The binder covered a largely helical, hydrophobic surface of the Protein Smg homolog from Gammaproteobacteria. Its first helix lay against aromatic and acidic side chains near the target's C terminus, while its second and third helices mainly met the N-terminal helices.

Target sequence: MNENIVDLLVYLFENYLSEQTNLNEQYTKNNIYSGLEQAGFERNAIDSAFDWLLSVNDDSKQHINQSADAIRVYSPLELSILDEEGVEFISYLESTGILTPTTRELLLNGLLNLNADNIDVDDLQWLALIILFSQPDEEQAFASMESLMFDPPVDHEH

Starting binder: SARGMSEEAKRKIVSIMREYRRIKKENDGKARVLLQFAIEKALQEEDKYVIAFYLMLIYVILENQ

In silico complex, binder last:
């Protein structure tokens, strides 16, 4: 473990778990950020990940009202981030019920906010899993996504 | 985020997600309990991706206080 991260975790243990007040929340958030940088994560990736995680937890987001038959049309900007395989994978997750219109739009918004390059299916799997994890009413979808990632369907059995 | 992560680290993170969801369901609104889970578990880890995941959990818990 990185020594600076260990020092941060010891600080958190001593100050938040031993009845210290929350007066140092800003200091803690800044040190988490720095710890991630020292672990080798790029600043832009850290910024985008936190912005995305905070936006996904916003309870004021509107639910997307779309019929199950609606076809999502992708913008040129979205297609510049997603290749054809990525679009097909998102469509697959929708067809199986793992993604809803609401969680699909959270995923797509997150991709735009990450300003990502070279997004592949493995990245999409993880982003989808994180979104479903953050949504309290998506326990079954989370389990289905987990199964897909580690025990994918065997196409040859049928 | 998930680049270069070993299969072992991926499985650990998913296991952590399941356990955190259970603890959060039982302790909703109790940030101290959630922080204790994330901090104590992070101190036992050596994989940078697993540690990063715990740090992100801690950040989110603090933001939702």

All structures and binding effects described here were computed rather than measured and, however reasonable, remain predictions. Each trial was made from, and compared with, the best design up to that point, called the template.

## Trial 1: positions 62 and 64

Mutating leucine 62 to isoleucine and asparagine 64 to leucine strengthened predicted binding. Binder Ile62 kept target Thr28 but exchanged Tyr16 and Lys29 for Glu25. Binder Leu64 rested against target Asn57, which the asparagine had only grazed, and binder Arg32 gained a salt bridge to target Glu19. Closer packing may have helped, though neither mutation was isolated. Both were carried forward.

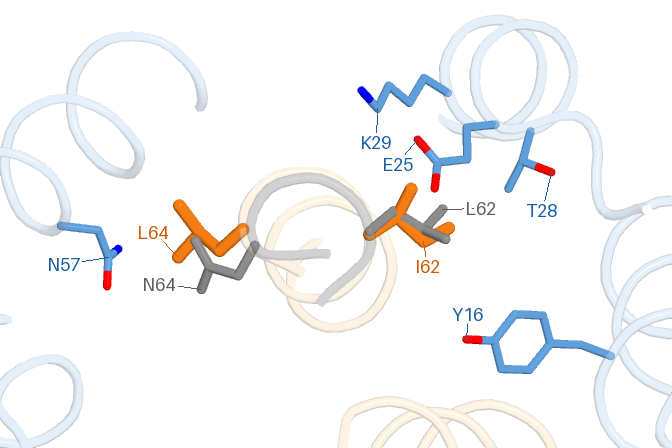
Leucine 62 to isoleucine and asparagine 64 to leucine, with old side chains gray, new ones orange, and target Tyr16, Glu25, Thr28, Lys29 and Asn57 blue. The close-ups each come from a single predicted structure, whose polar contacts are dashed; the text follows the consensus of the predictions, so the two can differ.

## Trial 2: positions 32, 58, 59 and 64

Arginine 32 to alanine, isoleucine 58 to tyrosine, tyrosine 59 to valine and leucine 64 to methionine together scored far below the template. No reliable pose emerged. Previously, binder Ile58 and Tyr59 had shared target Ile32, and Tyr59 had also reached target Lys29, Phe50 and Leu54. Redistributing their bulk may have spoiled that fit, while alanine could not maintain the salt bridge to target Glu19.

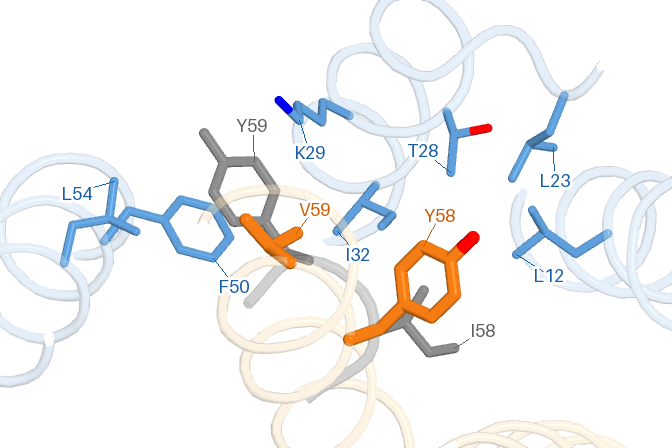
Tyrosine 59 to valine and isoleucine 58 to tyrosine, overlaid on the earlier pose near target Leu12, Ile32 and Phe50.

## Trial 3: positions 17 and 21

The calculation disfavored methionine 17 to tryptophan with arginine 21 to lysine. Both positions kept target Phe133, but the tryptophan lost methionine's contacts with target Leu129 and Phe142. Lysine made none of arginine's hydrogen bonds to the target backbone at Leu132, Phe133 and Gln135, suggesting that charge alone could not replace the guanidinium group's spread of donors.

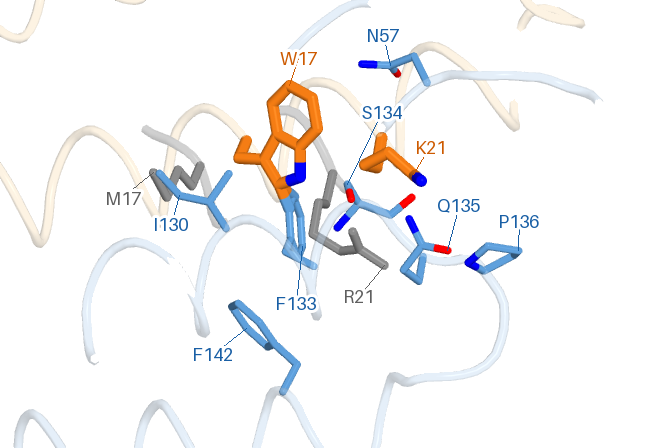
Arginine 21 to lysine and methionine 17 to tryptophan beside target Phe133, Ser134, Gln135 and Phe142.

## Trial 4: positions 8 and 36

With glutamate 8 to serine and glutamine 36 to lysine, the modelled interaction got weaker. Neither position had a steady target contact in the template. Binder Lys36 now hydrogen-bonded to the backbone of target Leu23, but the binder shifted and its Glu63 lost a salt bridge to target Lys29, perhaps outweighing the new bond.

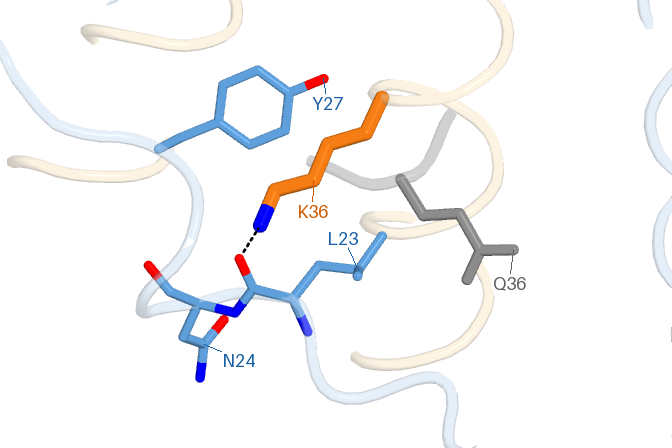
Glutamine 36 to lysine near target Leu23, Asn24 and Tyr27, with the old binder overlaid on the new pose.

## Trial 5: positions 11 and 18

Arginine 11 to phenylalanine and arginine 18 to asparagine made predicted binding much weaker. The binder could no longer be placed with confidence. Its Arg11 had lain against target Phe150, and its Arg18 had paired with target Glu146. A short, neutral asparagine cannot form that salt bridge, a plausible part of the cost.

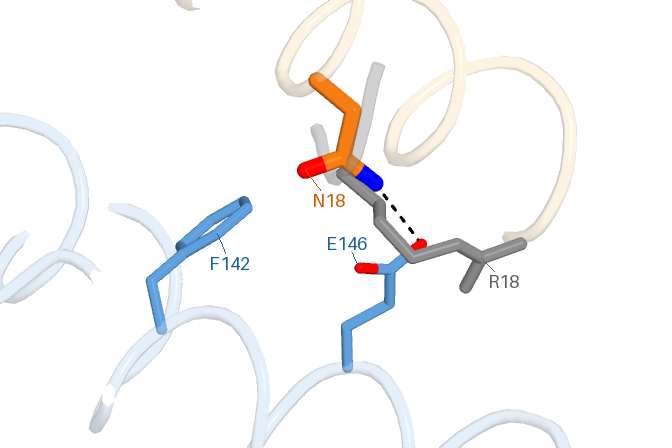
Arginine 18 to asparagine beside target Phe142 and Glu146.

## Trial 6: positions 36 and 52

A variant carrying glutamine 36 to leucine and alanine 52 to isoleucine scored below the template. In a shifted pose, binder Leu36 reached target Glu25 and Thr28. Binder Ala52 had sat against target Phe41, whereas isoleucine only brushed target Leu36, possibly because a branched side chain did not fit the original space.

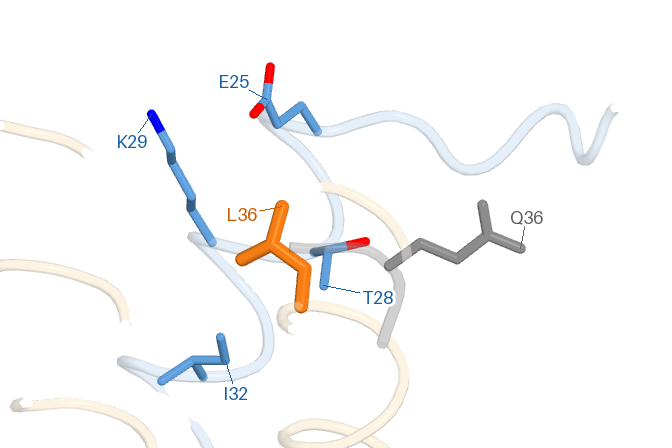
Glutamine 36 to leucine near target Glu25 and Thr28, with the old binder overlaid on the new pose.

## Trial 7: positions 25 and 60

Lysine 25 to arginine and valine 60 to leucine made the modelled interaction much stronger. Binder Arg25 preserved the salt bridge to target Glu139. Binder Leu60 kept target Leu53 and added Leu54, so its longer side chain may have buried more hydrophobic surface. Binder Leu55 also gained target Ile32. The two contributions were not separated, and both mutations entered the template.

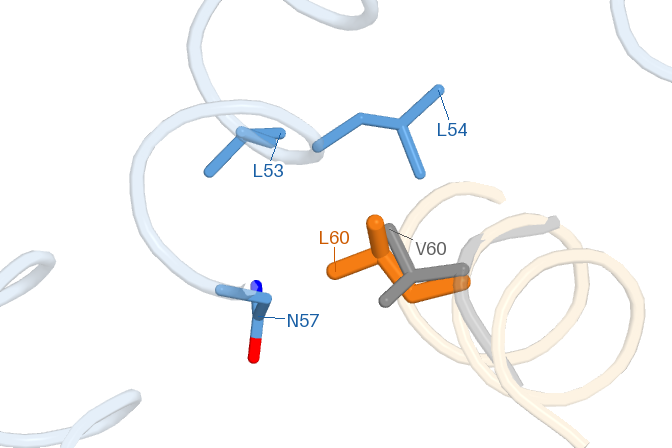
Valine 60 to leucine beside target Leu53, Leu54 and Asn57.

## Trial 8: positions 25, 30, 60 and 64

Arginine 25 to lysine, lysine 30 to aspartate, leucine 60 to valine and leucine 64 to glutamine left predicted binding about the same. Binder Lys25 still paired with target Glu139, and binder Val60 met target Leu54 and Asn57. Binder Asp30 made no steady contact, while Gln64 hydrogen-bonded to the backbone of target Asn57. These last two mutations may have offset the reversal of trial 7. The template was unchanged.

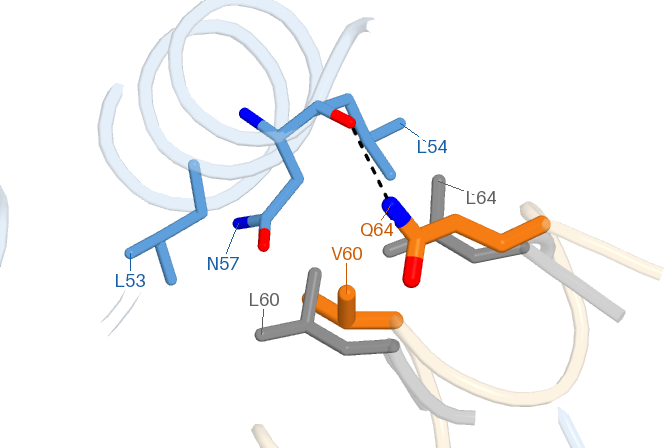
Leucine 60 to valine and leucine 64 to glutamine near target Leu53, Leu54 and Asn57.

## Trial 9: positions 2, 4, 28 and 46

The calculation favored alanine 2 to proline, glycine 4 to arginine, aspartate 28 to glycine and glutamate 46 to serine. None of these loop positions steadily touched the target before or after, so any effect was presumably indirect. Elsewhere, binder Met5, Arg18 and Leu55 gained contacts with target Trp126, Phe142 and Gly35, respectively. All four mutations were kept.

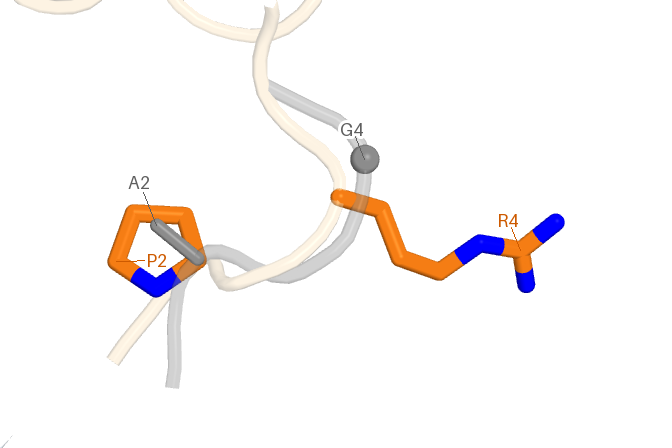
Alanine 2 to proline and glycine 4 to arginine, with no target residue close enough to draw.

## Trial 10: positions 39, 45, 57 and 58

Predicted binding was far weaker after isoleucine 39 to leucine, glutamate 45 to proline, leucine 57 to glutamine and isoleucine 58 to valine. Binder Leu39 kept target Leu9 but traded Leu12 and Phe13 for Val10. The binder's smaller Val58 also lost target Leu12, and its polar Gln57 scarcely reached target Phe133. Poorer hydrophobic packing at several sites was a likely cause.

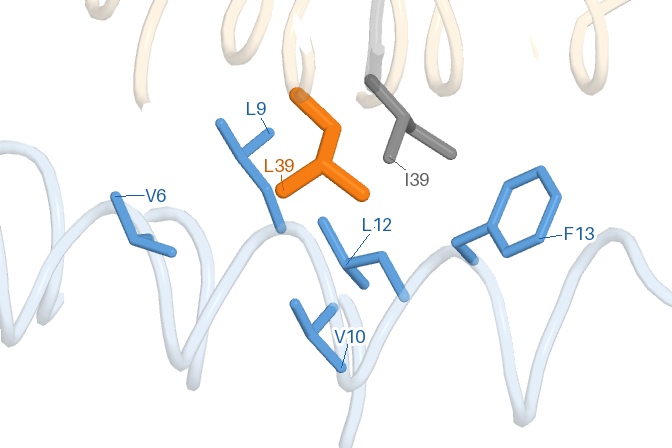
Isoleucine 39 to leucine among target Leu9, Val10, Leu12 and Phe13.

## Trial 11: positions 1 and 65

Serine 1 to histidine with glutamine 65 to tyrosine scored below the template. Binder Gln65 had only grazed target Tyr16, and neither new terminal residue held a steady contact. The contacts did not explain this result.

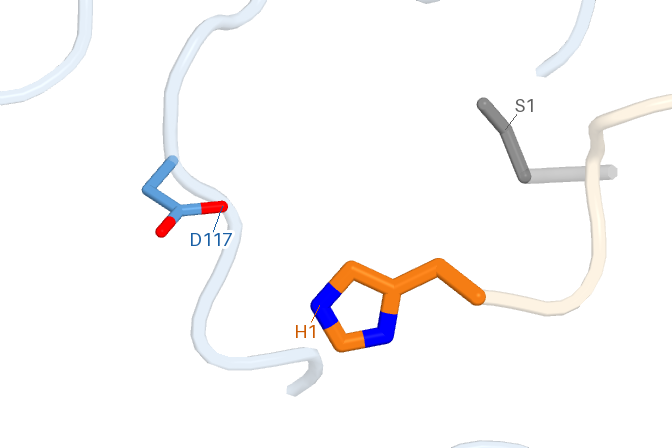
Serine 1 to histidine near target Asp117, with the old binder overlaid on the new pose.

## Trial 12: positions 21 and 42

Arginine 21 to histidine and alanine 42 to lysine were strongly disfavored by the calculation. The arginine had hydrogen-bonded to the target backbone at Leu132, Phe133, Gln135 and Pro136, whereas the shorter histidine bonded only to Phe133. Binder Lys42 lost alanine's contact with target Leu9, the pose shifted, and nearby second-helix contacts disappeared. A long, charged side chain probably suited this nonpolar patch poorly.

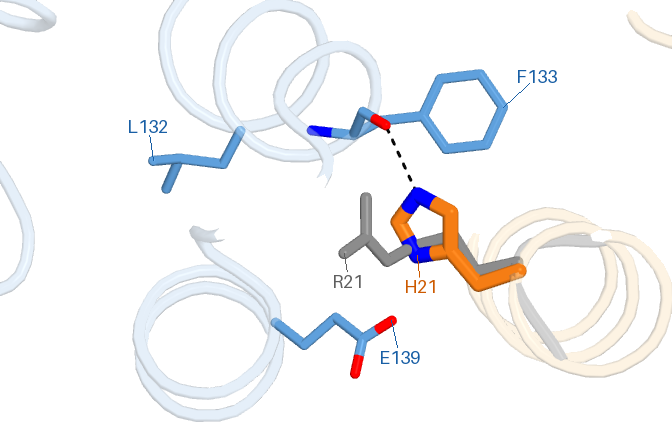
Arginine 21 to histidine near target Leu132, Phe133 and Glu139, with the old binder overlaid on the new pose.

## Trial 13: positions 18, 25, 56 and 63

The modelled interaction weakened with arginine 18 to methionine, arginine 25 to isoleucine, methionine 56 to valine and glutamate 63 to aspartate. Replacing the arginines removed salt bridges to target Glu146 and Glu139, and binder Val56 kept target Phe50 but lost Leu53. Binder Asp63 retained the bridge to target Lys29, making the other mutations likelier causes.

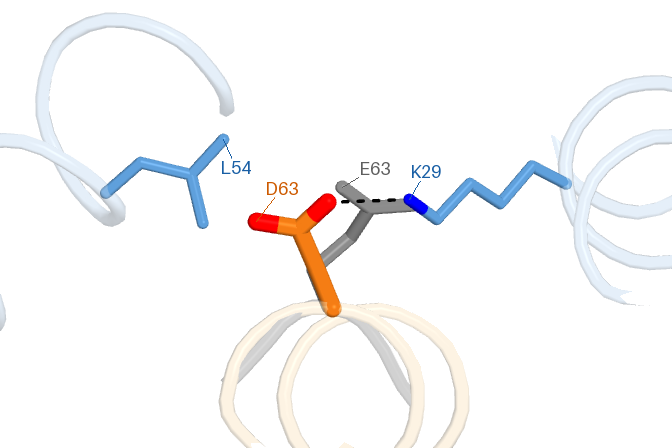
Glutamate 63 to aspartate beside target Lys29 and Leu54.

## Trial 14: positions 11 and 53

Combining arginine 11 to proline with phenylalanine 53 to glycine gave much weaker predicted binding. No dependable pose was found. The original side chains had contacted target Phe150 and Phe133, respectively. Proline and glycine both tend to destabilize helices, so the binder's fold may also have suffered.

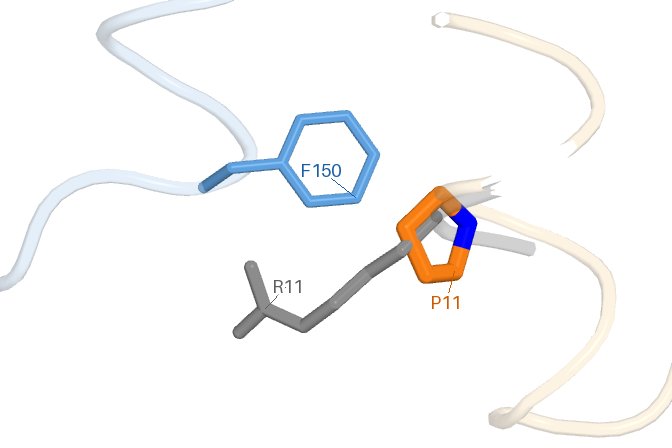
Arginine 11 to proline beside target Phe150.

## Trial 15: positions 21 and 55

Arginine 21 to glutamate with leucine 55 to phenylalanine was disfavored by the calculation. Binder Phe55 kept leucine's contacts and added target Ile5, Leu8 and Leu9. Binder Glu21 still touched target Phe133 but lost the backbone hydrogen bonds, which a carboxylate cannot donate. That loss may have outweighed any benefit from the larger ring.

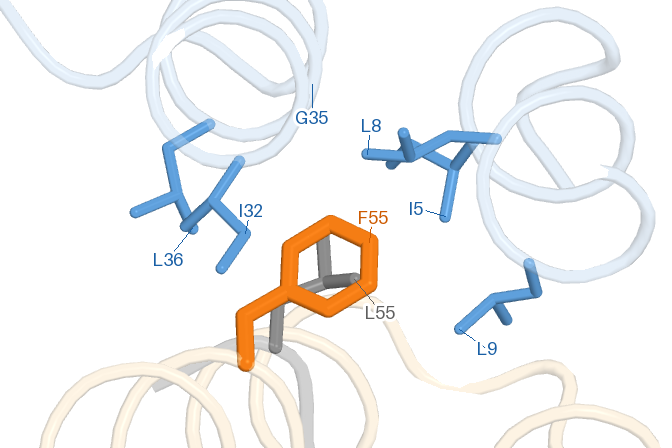
Leucine 55 to phenylalanine among target Ile5, Leu8, Leu9, Ile32, Gly35 and Leu36.

## Trial 16: positions 53 and 57

With phenylalanine 53 to aspartate and leucine 57 to asparagine, the design scored far below the template. Its placement was uncertain. Both original residues had lain against target Phe133, and small polar replacements would be expected to cover that ring poorly and be costly to bury.

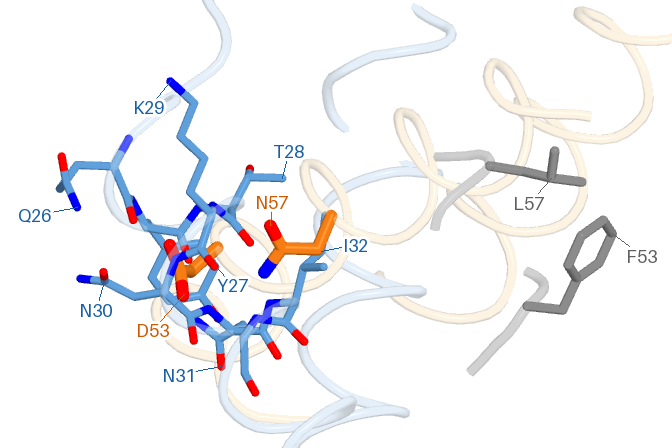
Phenylalanine 53 to aspartate and leucine 57 to asparagine, overlaid on the earlier pose, with target Gln26 through Tyr33.

## Trial 17: positions 51 and 57

Isoleucine 51 to methionine and leucine 57 to tyrosine greatly weakened the modelled interaction. Binder Met51 kept target Ile5 and exchanged Met1 for Leu9, while binder Tyr57 stayed on target Phe133. Binder Arg18 and Leu55 lost packing against target Glu146 and Gly35, respectively. These modest changes did not readily explain so large an effect.

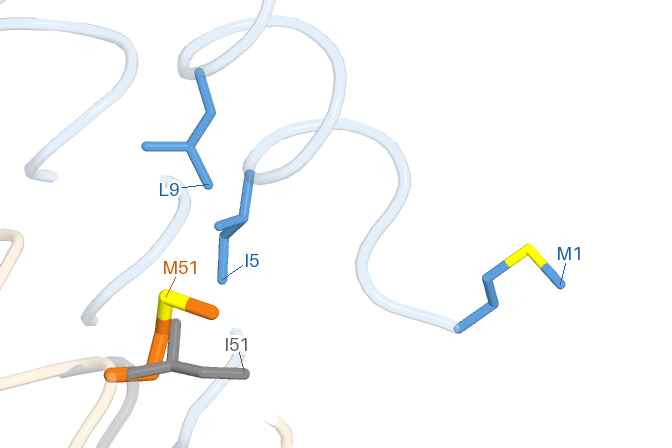
Isoleucine 51 to methionine beside target Met1, Ile5 and Leu9.

## Trial 18: positions 5 and 51

The calculation strongly disfavored methionine 5 to tyrosine with isoleucine 51 to arginine. Binder Tyr5 only skimmed target Trp126, where methionine had packed. Binder Arg51 lost target Met1 and hardly reached Ile5, consistent with a charge mismatched to a hydrophobic site. Binder Val14 and Arg18 lost packing too.

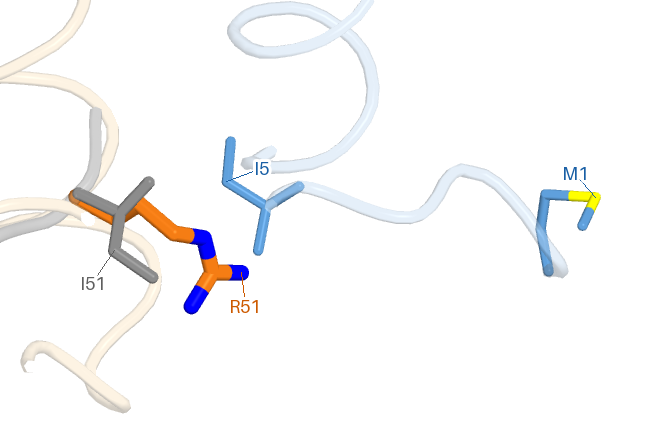
Isoleucine 51 to arginine beside target Met1 and Ile5.

## Trial 19: positions 17 and 21

Methionine 17 to isoleucine and arginine 21 to glutamate scored far below the template. Binder Ile17 lost target Leu129, binder Glu21 again lacked the backbone hydrogen bonds, and binder Phe53 left target Phe133. Since tryptophan had also missed target Leu129, methionine's flexible, unbranched chain may have fitted this site better than either replacement.

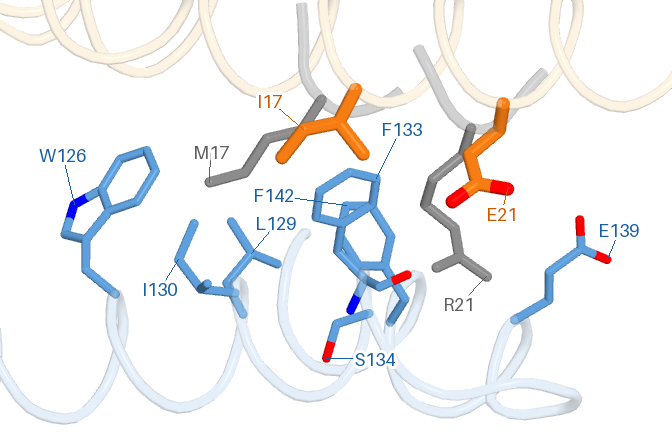
Arginine 21 to glutamate and methionine 17 to isoleucine near target Leu129, Phe133, Glu139 and Phe142.

## The final design and the target's preferences

The best design was the template from trial 9, which accumulated the mutations of trials 1, 7 and 9. It scored far above the starting binder, and its interface was confidently predicted.

Final binder: SPRRMSEEAKRKIVSIMREYRRIKRENGGKARVLLQFAIEKALQESDKYVIAFYLMLIYLIIELQ

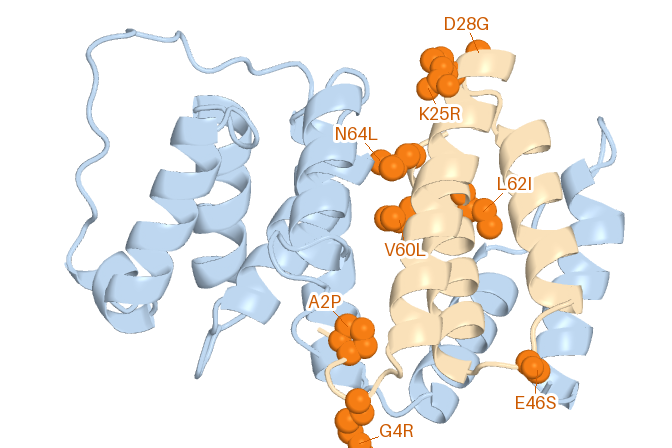
The final complex, with the target pale blue, the binder pale orange and side chains that differ from the start as orange spheres.

The predictions favored broad hydrophobic coverage, although mutations always came in groups and preferences at single positions remained inferences. Binder Met17, Tyr20, Phe53 and Leu57 surrounded target Phe133, and binder Met5, Ile13 and Val14 covered target Trp126. Binder Ile39, Leu43, Ile51, Ile58 and the small Ala42 supplied aliphatic surface for the target's N-terminal stretch. Binder Leu55, Met56, Tyr59 and Leu60 covered the patch formed by target Ile32, Leu36, Phe50, Leu53 and Leu54.

Among polar contacts, the calculation favored arginine at binder position 21 to hydrogen-bond with the target backbone, and positive side chains at 18 and 25 opposite target Glu146 and Glu139. Either acidic residue at binder position 63 could pair with target Lys29. The predictions disfavored designs that removed these polar contacts, put charged or polar residues at binder positions 42, 51, 53 or 57, or introduced proline and glycine within the helices. New contacts from binder position 36 came with a shifted pose and weaker predicted binding, suggesting that preserving the existing fit mattered more than extending it.